# Changing an antibody Fv against a Nocardia nuclear transport factor 2 family protein

The target is a nuclear transport factor 2 family protein from Nocardia: MRTISPVLTAWRTGGTDALAATVADSVVFSSPVTDYRGREAALHILATIGEVIEDPTLIEQQKSETTTFSRFVASLGGEELHGILHEERDPTGRLVHITLFLRPFAVLRTAIAAMRTRLERSLPPARPE

The starting Fv, with VH and VL each numbered sequentially: VH: QVQLQESGPGLVKPSETLSLTCTVSGFSVSKYALHWVRQAPGKGLEWLGVIYGRERAYYNTPFTSRLTISVDTSKNQFSLKLSSVTAADTAVYYCARSRYDAFPHWGQGTLVTVSS VL: EIVLTQSPDFQSVTPKEKVTITCRASQSVYIFLHWYQQKPDQSPKLLIKHVNQLESGIPSRFSGSGSGTDFTLTINSLEAEDAATYYCQQSLGLLYTFGQGTKLEIK

Computed backbone of the complex, before any changes:
């Protein structure tokens, strides 16, 4: 039985191992802010988003063989957040493009700030060359 | 440490409103999905509803016209009101916090009896 | 509404035996199925989340399996303290439901 959404499942289970096995090396994650290219960057950002949002819950979904649209609700700091995930697969079933849409804007701004803080803490110091 | 505690009257008359409060500690009511679950004597668990954030609660279908779940962030509490009660609403009422879709944290439960 | 139907409703078992309890969903819930234990006069206790993820502090004799519509809780060598009522719970969407329960008693 296939999962309803690899990204939502990772967020709801608290683990990214199954998601990592599903994404293509060339995956692109299109966040509300910018694109992240490649498996490592995409997985890092998606995992970080899962730490920021709380209790993402599926409301409705539409599927084709190669695409899934999942509408979900979550919370952030006590504010309700709505999202849509678009997940696109190649012919081998691997995720090649993931797009996240979020609203309302006020809560998205809070999410972006929380993301920034976490990404700054998780980056290694610059190395001398 | 995460703790939840239900409080409210143990006896409610038919047709009146059942009102319960869950006081939490170790976390903020505003940061988590918070649920009410009940269990009639000798019966199974029945999920009543959840509140996400400050804005919206979602209720099990039979309760949509009678149930209100709300949050008081200043007191770190959330509450349940069930209107027009009957003997069928006699149950132990639990508050619970979900994490990753399941309930690792429950209150002790409080018995509410609906009787004349 | 997603209905969860457990089998059996009741089972009398001998210590050290293997026990299986089933939960069938009225539509696919994928992996969003969880198991609880409840002893008399106690709150439910989470045993397993997402089919097969054992909660911290739960003995390894408990295990879960299944997907979609058919799920199983297994107790591989029953202990006396495992006498309790067991519930499955689904979390596919916003509206959660519980199974009706399976009561285990020790012979």
């Amino acid at each position: 039985m296939r999962t309803i959404s690899p990204v939502l499942t990772a967020w709801r289970t608290g683990g990214t191992d199954a998601l990592a096995a599903t994404v293509a090396d060339s995956v692109v994650f299109s966040s509300p802010v910018t694109d992240y290219r490649g498996r490592e960057a995409a997985l890092h950002i998606l995992a970080t988003i899962g730490e920021v949002i709380e209790d993402p819950t599926l409301i409705e979904q539409q599927k084709s063989e190669t695409t899934t649209f999942s509408r979900f609700v979550a919370s952030l700091g006590g504010e309700e957040l709505h999202g849509i995930l678009h997940e696109e697969r190649d012919p081998t079933g691997r995720l090649v493009h993931i797009t996240l849409f979020l609203r309302p804007f006020a809560v998205l701004r809070t999410a972006i700030a929380a993301m920034r803080t976490r990404l700054e803490r998780s980056l290694p110091p610059a190395r001398p060359e | 440490q995460v703790q939840l505690q239900e409080s409210g009257p143990g006896l409610v008359k038919p047709s009146e409103t059942l009102s319960l409060t869950c006081t939490v500690s170790g976390f903020s009511v505003s940061k988590y999905a918070l649920h009410w679950v009940r269990q009639a004597p000798g019966k199974g668990l029945e999920w009543l509803g959840v509140i996400y954030g400050r804005e919206r609660a979602y209720y099990n279908t039979p309760f949509t016209s009678r149930l209100t779940i709300s949050v008081d962030t200043s007191k770190n509490q959330f509450s349940l009101k069930l209107s027009s009660v009957t003997a069928a609403d006699t149950a132990v009422y639990y508050c619970a916090r979900s994490r990753y879709d399941a309930f690792p944290h429950w209150g002790q439960g409080t018995l509410v009896t609906v009787s004349s | 509404e997603i209905v969860l139907t457990q089998s059996p409703d009741f089972q009398s078992v001998t210590p050290k035996e293997k026990v299986t309890i089933t939960c069938r969903a009225s539509q696919s819930v994928y992996i969003f199925l969880h198991w609880y234990q409840q002893k008399p006069d106690q709150s439910p206790k989470l045993l397993i989340k997402h089919v097969n993820q054992l909660e911290s502090g739960i003995p390894s004799r408990f295990s879960g399996s299944g997907s979609g519509t058919d799920f199983t809780l297994t107790i591989n060598s029953l202990e006396a303290e495992d006498a309790a009522t067991y519930y499955c719970q689904q979390s596919l969407g916003l509206l959660y439901t519980f199974g009706q329960g399976t009561k285990l008693e020790i012979k």

All structures here are modeled rather than measured, and every statement about binding is a prediction from a computed interface score.

## VH S30R + Y32N + S98E

This variant is predicted to impair binding severely. In the starting design, VH S30 in CDR-H1 makes a backbone-to-backbone hydrogen bond with target G78. VH Y32 grazes target E54 and D55, and VH S98 in CDR-H3 just reaches that same aspartate.

The variant cannot be placed reliably on the target, so its contacts are unknown. A glutamate near target D55 could cause repulsion, but its effect cannot be separated from those of the other changes.

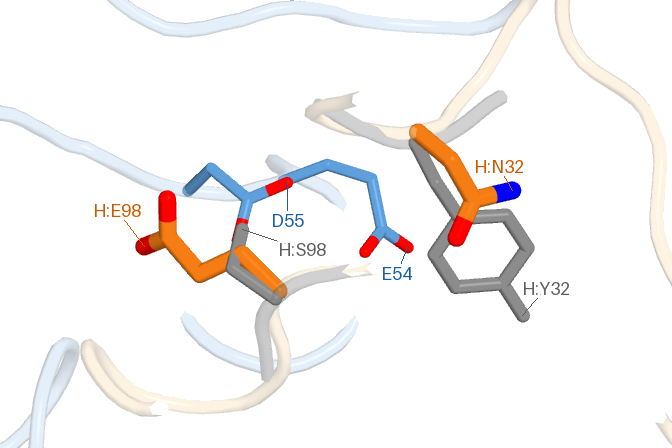
VH S98E and Y32N near target E54 and D55, with old side chains in gray, new ones in orange and target residues in blue. Here and below, any dashes link polar atoms that lie close in one sampled model; only those that persist from model to model count as bonds in the text.

## VH S30A + Y32L + Y100T

The result is a far poorer predicted binder than the start, which remains the running best. VH Y100 in CDR-H3 originally rests against target R12, T13 and G14, a stretch that threonine is probably too short to cover. However, VH S30 and Y32 change again too, and no dependable bound arrangement emerges to show which loss matters.

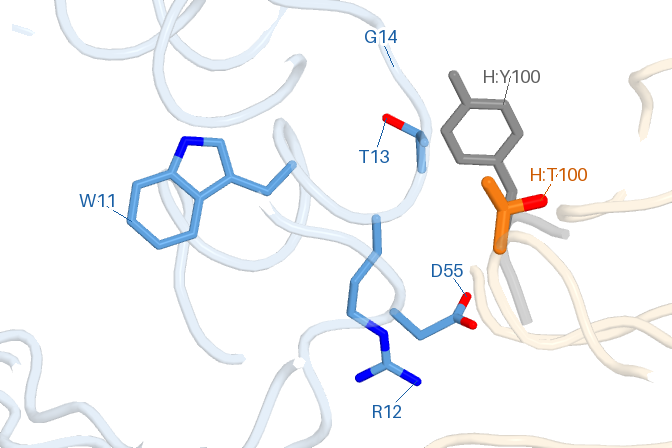
VH Y100T beside target W11, R12, T13, G14 and D55.

## VH K31D + Y52F

This pair is predicted to improve binding greatly, and both changes enter the running best. VH Y52 in CDR-H2 lies against target D55 and V73, hydrogen bonding to target T57 and the D55 backbone. Phenylalanine lacks the hydroxyl and settles against target T57, V73 and E80. VH residue 31 makes only glancing contact as either lysine or aspartate.

Elsewhere, VH Y58 gains packing with target I59, while VH S30 loses its bond to target G78 and VL F32 leaves target I4. A nonpolar ring may suit this strand surface better, although neither change is tested alone.

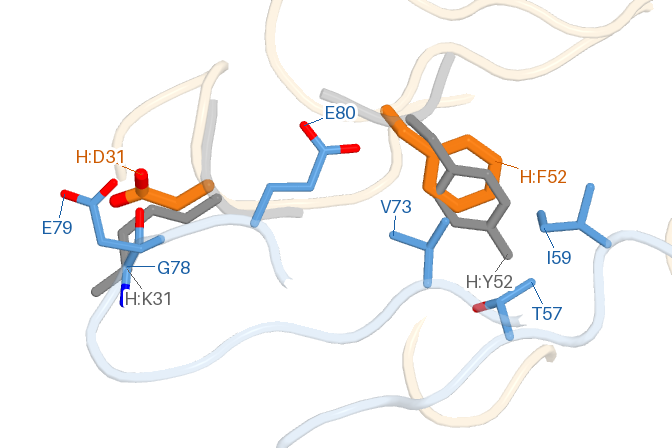
VH Y52F and K31D with target T57, I59, V73, G78, E79 and E80.

## VH F52I + VL L94V

By the score, this variant is inferior to the running best. Isoleucine at VH 52 only skims the surface that phenylalanine covers. VL L94 in CDR-L3 contacts target T57 and I59 and shares a backbone hydrogen bond with target L58, whereas valine keeps only the T57 contact.

Both replacements are smaller and branch close to the backbone, so they probably fill the site less well. A salt bridge gained between VH R56 and target E80 does not make up the difference.

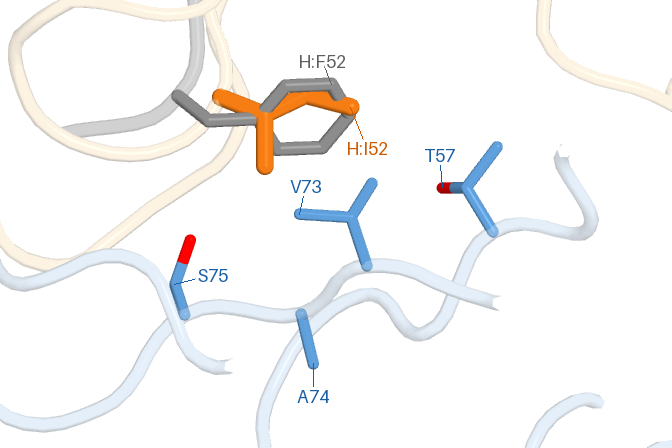
VH F52I facing target T57, V73, A74 and S75.

## VH D101Q + VL F32K

These changes are predicted to be highly damaging. In the running best, VH D101 forms a salt bridge with target R12, while VL F32 in CDR-L1 leans on target T9 and R12 in the helix. Glutamine removes the negative charge, and lysine puts a positive one near the arginine. That is a plausible cause, though the variant yields no trustworthy pose to confirm it.

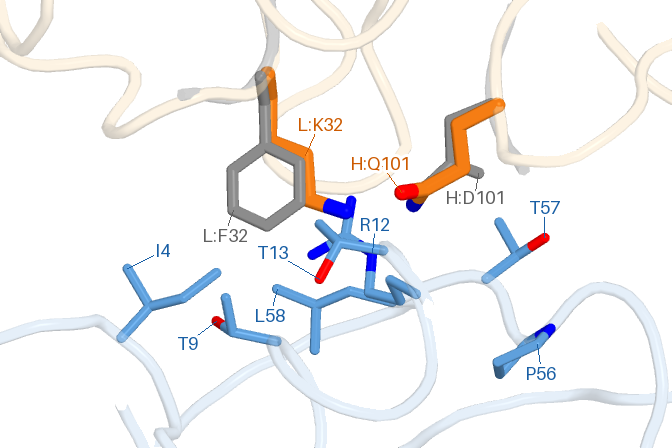
VH D101Q and VL F32K with target I4, T9, R12, T13, P56, T57 and L58.

## VH G53L + Y58F + Y100Q

Predicted binding is sharply impaired, and the variant's placement is uncertain. Beforehand, VH Y58 sits against target I59 and VH Y100 against target R12, while VH G53 has no consistent contact. Leucine might crowd CDR-H2 or restrict a backbone shape that glycine allows, but either tyrosine change could also contribute.

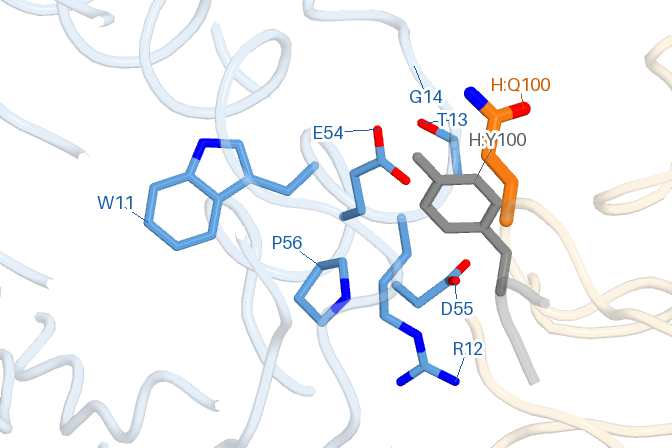
VH Y100Q among target W11, R12, T13, G14, E54, D55 and P56.

## VH F52H + VL G93E

This variant is far inferior by the score. Histidine at VH 52 keeps contact with target V73 and E80, adds target D55 and hydrogen bonds to target T57. VL G93 only brushes target R12 and L58, while its glutamate replacement lies along target R2 and L58 and forms a salt bridge with R2.

The contacts alone do not explain the drop. Stripping water from these polar groups may cost more than their new bonds return.

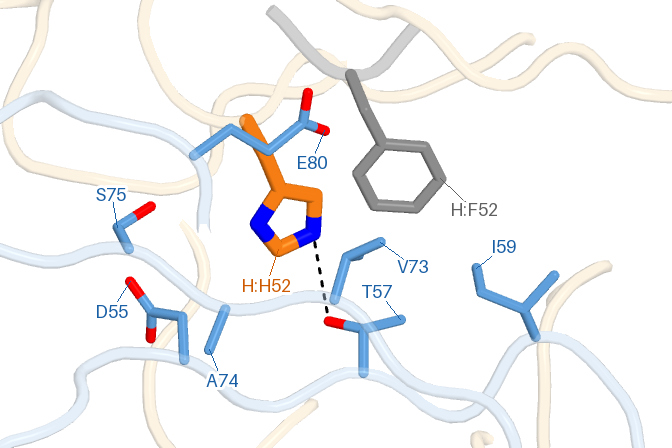
VH F52H with target D55, T57, I59, V73, A74, S75 and E80.

## VH R56Q + VL G93W

Together these give a much poorer predicted binder. Glutamine at VH 56 removes a positive charge near target R71 and makes a backbone hydrogen bond to target E80. Tryptophan at VL 93 spreads over target L58, I59, E60 and Q61.

Again the contacts look helpful and leave the result unexplained. Both variants that replace VL G93 fare badly, suggesting that CDR-L3 needs glycine's small size or flexibility, though each carries another change.

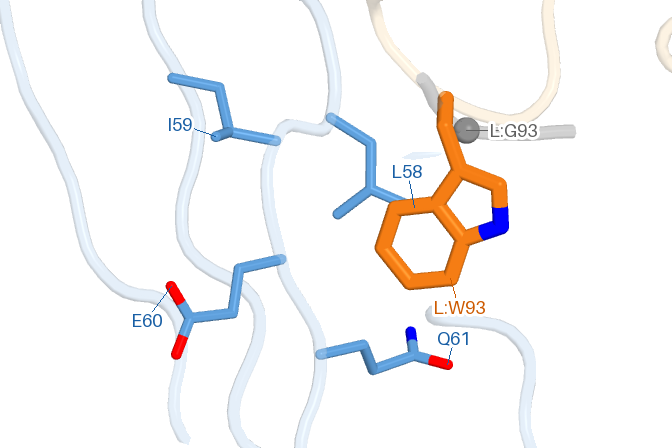
VL G93W alongside target L58, I59, E60 and Q61.

## VH D31S + VH Y100G + VL Y30D

This combination is predicted to be tolerated, with about the same score, and the running best stays. Glycine at VH 100 gives up packing against target R12 but makes a backbone hydrogen bond to target D55. VL Y30 contacts target R2 and T3, whereas aspartate only grazes target I4 and T9. VH residue 31 stays peripheral, and VL F32 gains contact with target T13.

The VH Y100 ring therefore seems dispensable here, so its loss alone is an unlikely explanation for the earlier threonine and glutamine results.

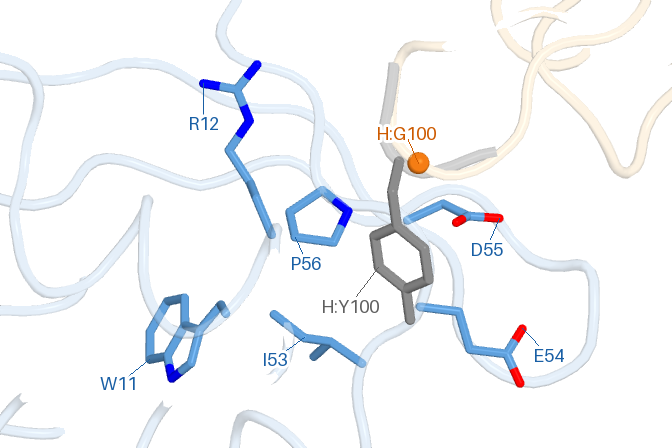
VH Y100G near target W11, R12, I53, E54, D55 and P56.

## VH F52M + VL F32A

The pair is predicted to impair binding heavily. Flexible methionine replaces the ring against target T57, V73 and E80, and alanine removes the ring against target T9 and R12. No convincing complex emerges. Packing may suffer at the strands, the helix or both.

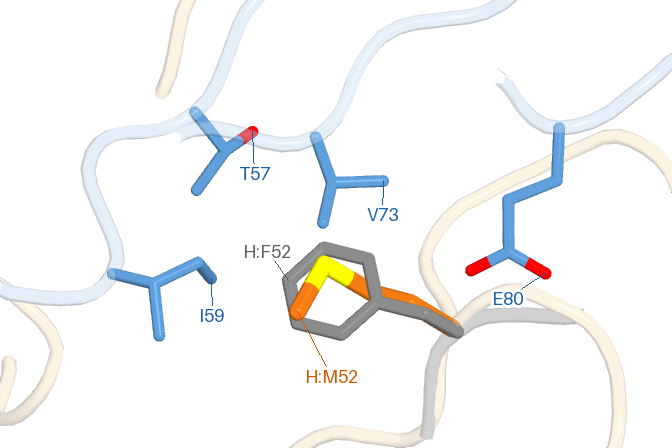
VH F52M with target T57, I59, V73 and E80.

## VH F52W + R99K

This variant is a poorer predicted binder than the running best. Tryptophan at VH 52 covers target D55, T57, V73 and A74, but VH Y58 loses its packing with target I59, perhaps displaced by the larger ring. In CDR-H3, VH R99 forms a salt bridge with target E54, while lysine merely brushes target D55. Either loss could outweigh the contact that VL F32 regains with target I4.

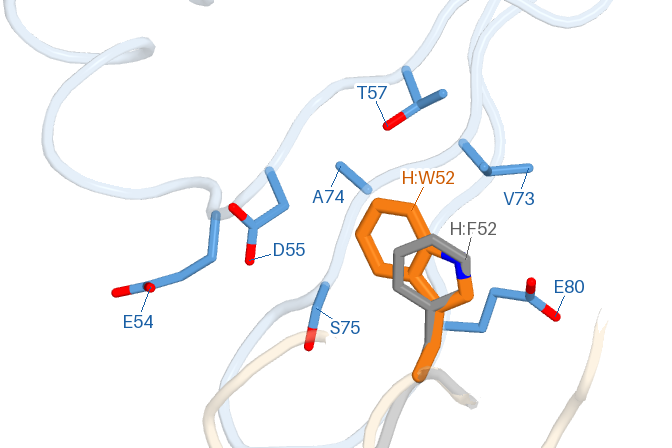
VH F52W beside target E54, D55, T57, V73, A74, S75 and E80.

## VH S28K + VH Y32H + VL S91A

These changes are predicted to be advantageous, and all three pass into the running best. Neither CDR-H1 position holds a steady target contact before or after. VL residue 91 bonds to target R12 through its backbone, which alanine does just as serine did.

The new contact is elsewhere: VH Y100 hydrogen bonds to the backbone of target D55. The changed residues' own contacts do not explain the gain, which may come from a subtle repositioning of the loops.

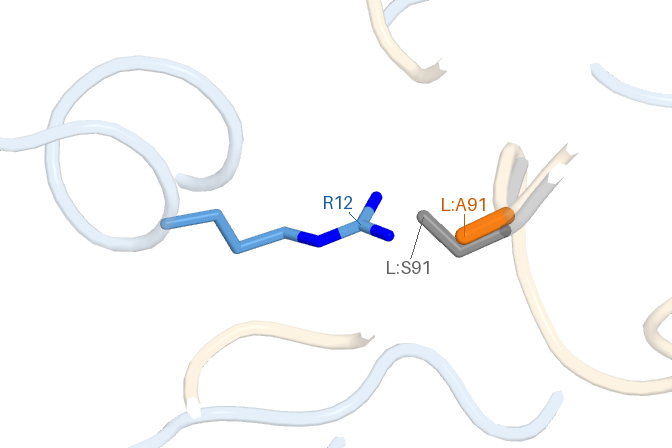
VL S91A next to target R12.

## VL I31V + L94Y

Predicted binding is essentially unchanged, so neither change is kept. Shortening VL I31 to valine loosens its contact with target T13. Tyrosine at VL 94 preserves the backbone bond to target L58 and the packing with target I59, but gives up target T57. VH D101 now contacts and hydrogen bonds to that threonine, possibly balancing the losses.

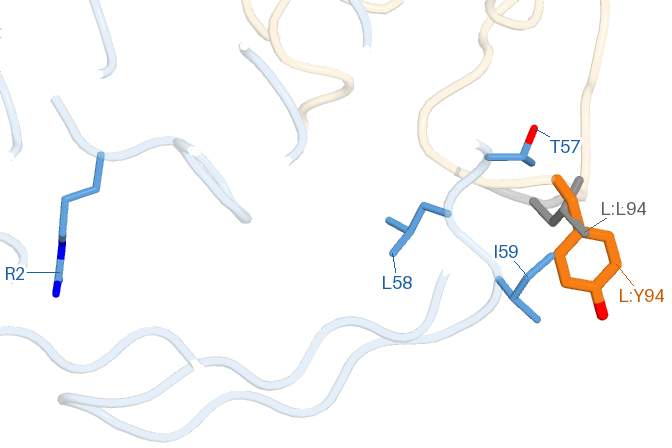
VL L94Y with target R2, T57, L58 and I59.

## VH E55R + VL Y30D

By the score, this variant is level with the running best, and it is not carried forward. Arginine at VH 55 removes a negative charge near target E80 without finding a steady partner. Its neighbor VH R54 gains a salt bridge with target E79, plus packing and a backbone hydrogen bond with target E80. Aspartate at VL 30 loses the tyrosine's packing against target I4, which may offset those gains.

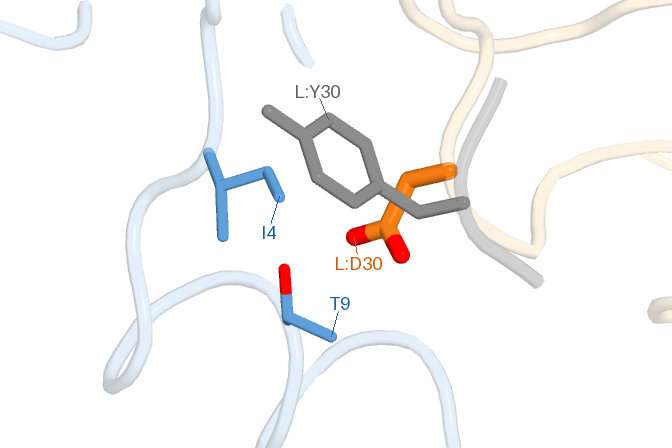
VL Y30D near target I4 and T9.

## The overall best design

The best design carries VH S28K + K31D + Y32H + Y52F and VL S91A. It is a far better predicted binder than the start, and its interface is modeled with confidence.

Its sequence: VH: QVQLQESGPGLVKPSETLSLTCTVSGFKVSDHALHWVRQAPGKGLEWLGVIFGRERAYYNTPFTSRLTISVDTSKNQFSLKLSSVTAADTAVYYCARSRYDAFPHWGQGTLVTVSS VL: EIVLTQSPDFQSVTPKEKVTITCRASQSVYIFLHWYQQKPDQSPKLLIKHVNQLESGIPSRFSGSGSGTDFTLTINSLEAEDAATYYCQQALGLLYTFGQGTKLEIK

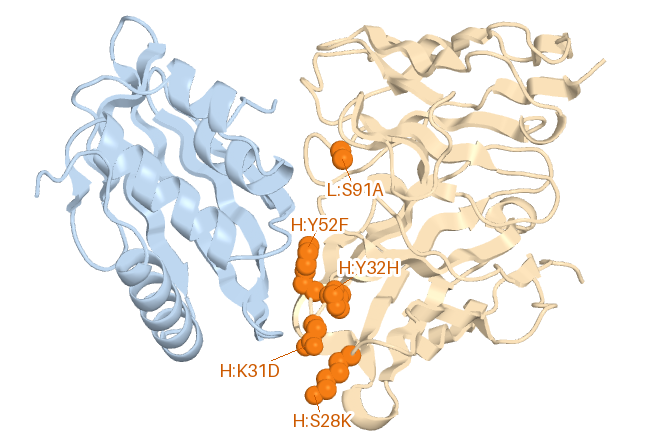
The whole final complex, with the target in pale blue, the binder in pale orange and side chains that differ from the start as orange spheres.

## What this target wants from a binder

Every variant combines changes, so preferences at single positions are inferences.

At the target's helix, the predictions favor surrounding R12 with an acidic side chain at VH 101, an aromatic ring at VL 32 and backbone hydrogen bonds from VL 91 and 92.

On the strands, they favor hydrophobic cover for target T57, I59 and V73. Phenylalanine at VH 52 appears the best fit, since variants with tyrosine, isoleucine, histidine, methionine or tryptophan all score lower. VH Y58 and a sizable side chain at VL 94, leucine or tyrosine, complete the patch, with the VL 94 backbone bonded to target L58.

There appears to be some latitude at VH 31 and 55 and VL 30 and 31, and VH 100 accepts glycine in one combination. The predictions favor keeping glycine at VL 93 and VH 53, arginine at VH 99 and a ring at VH 32. They disfavor positive charge beside target R12, smaller side chains at the main packing sites, and bulky or charged replacements at VL 93, even when those add contacts.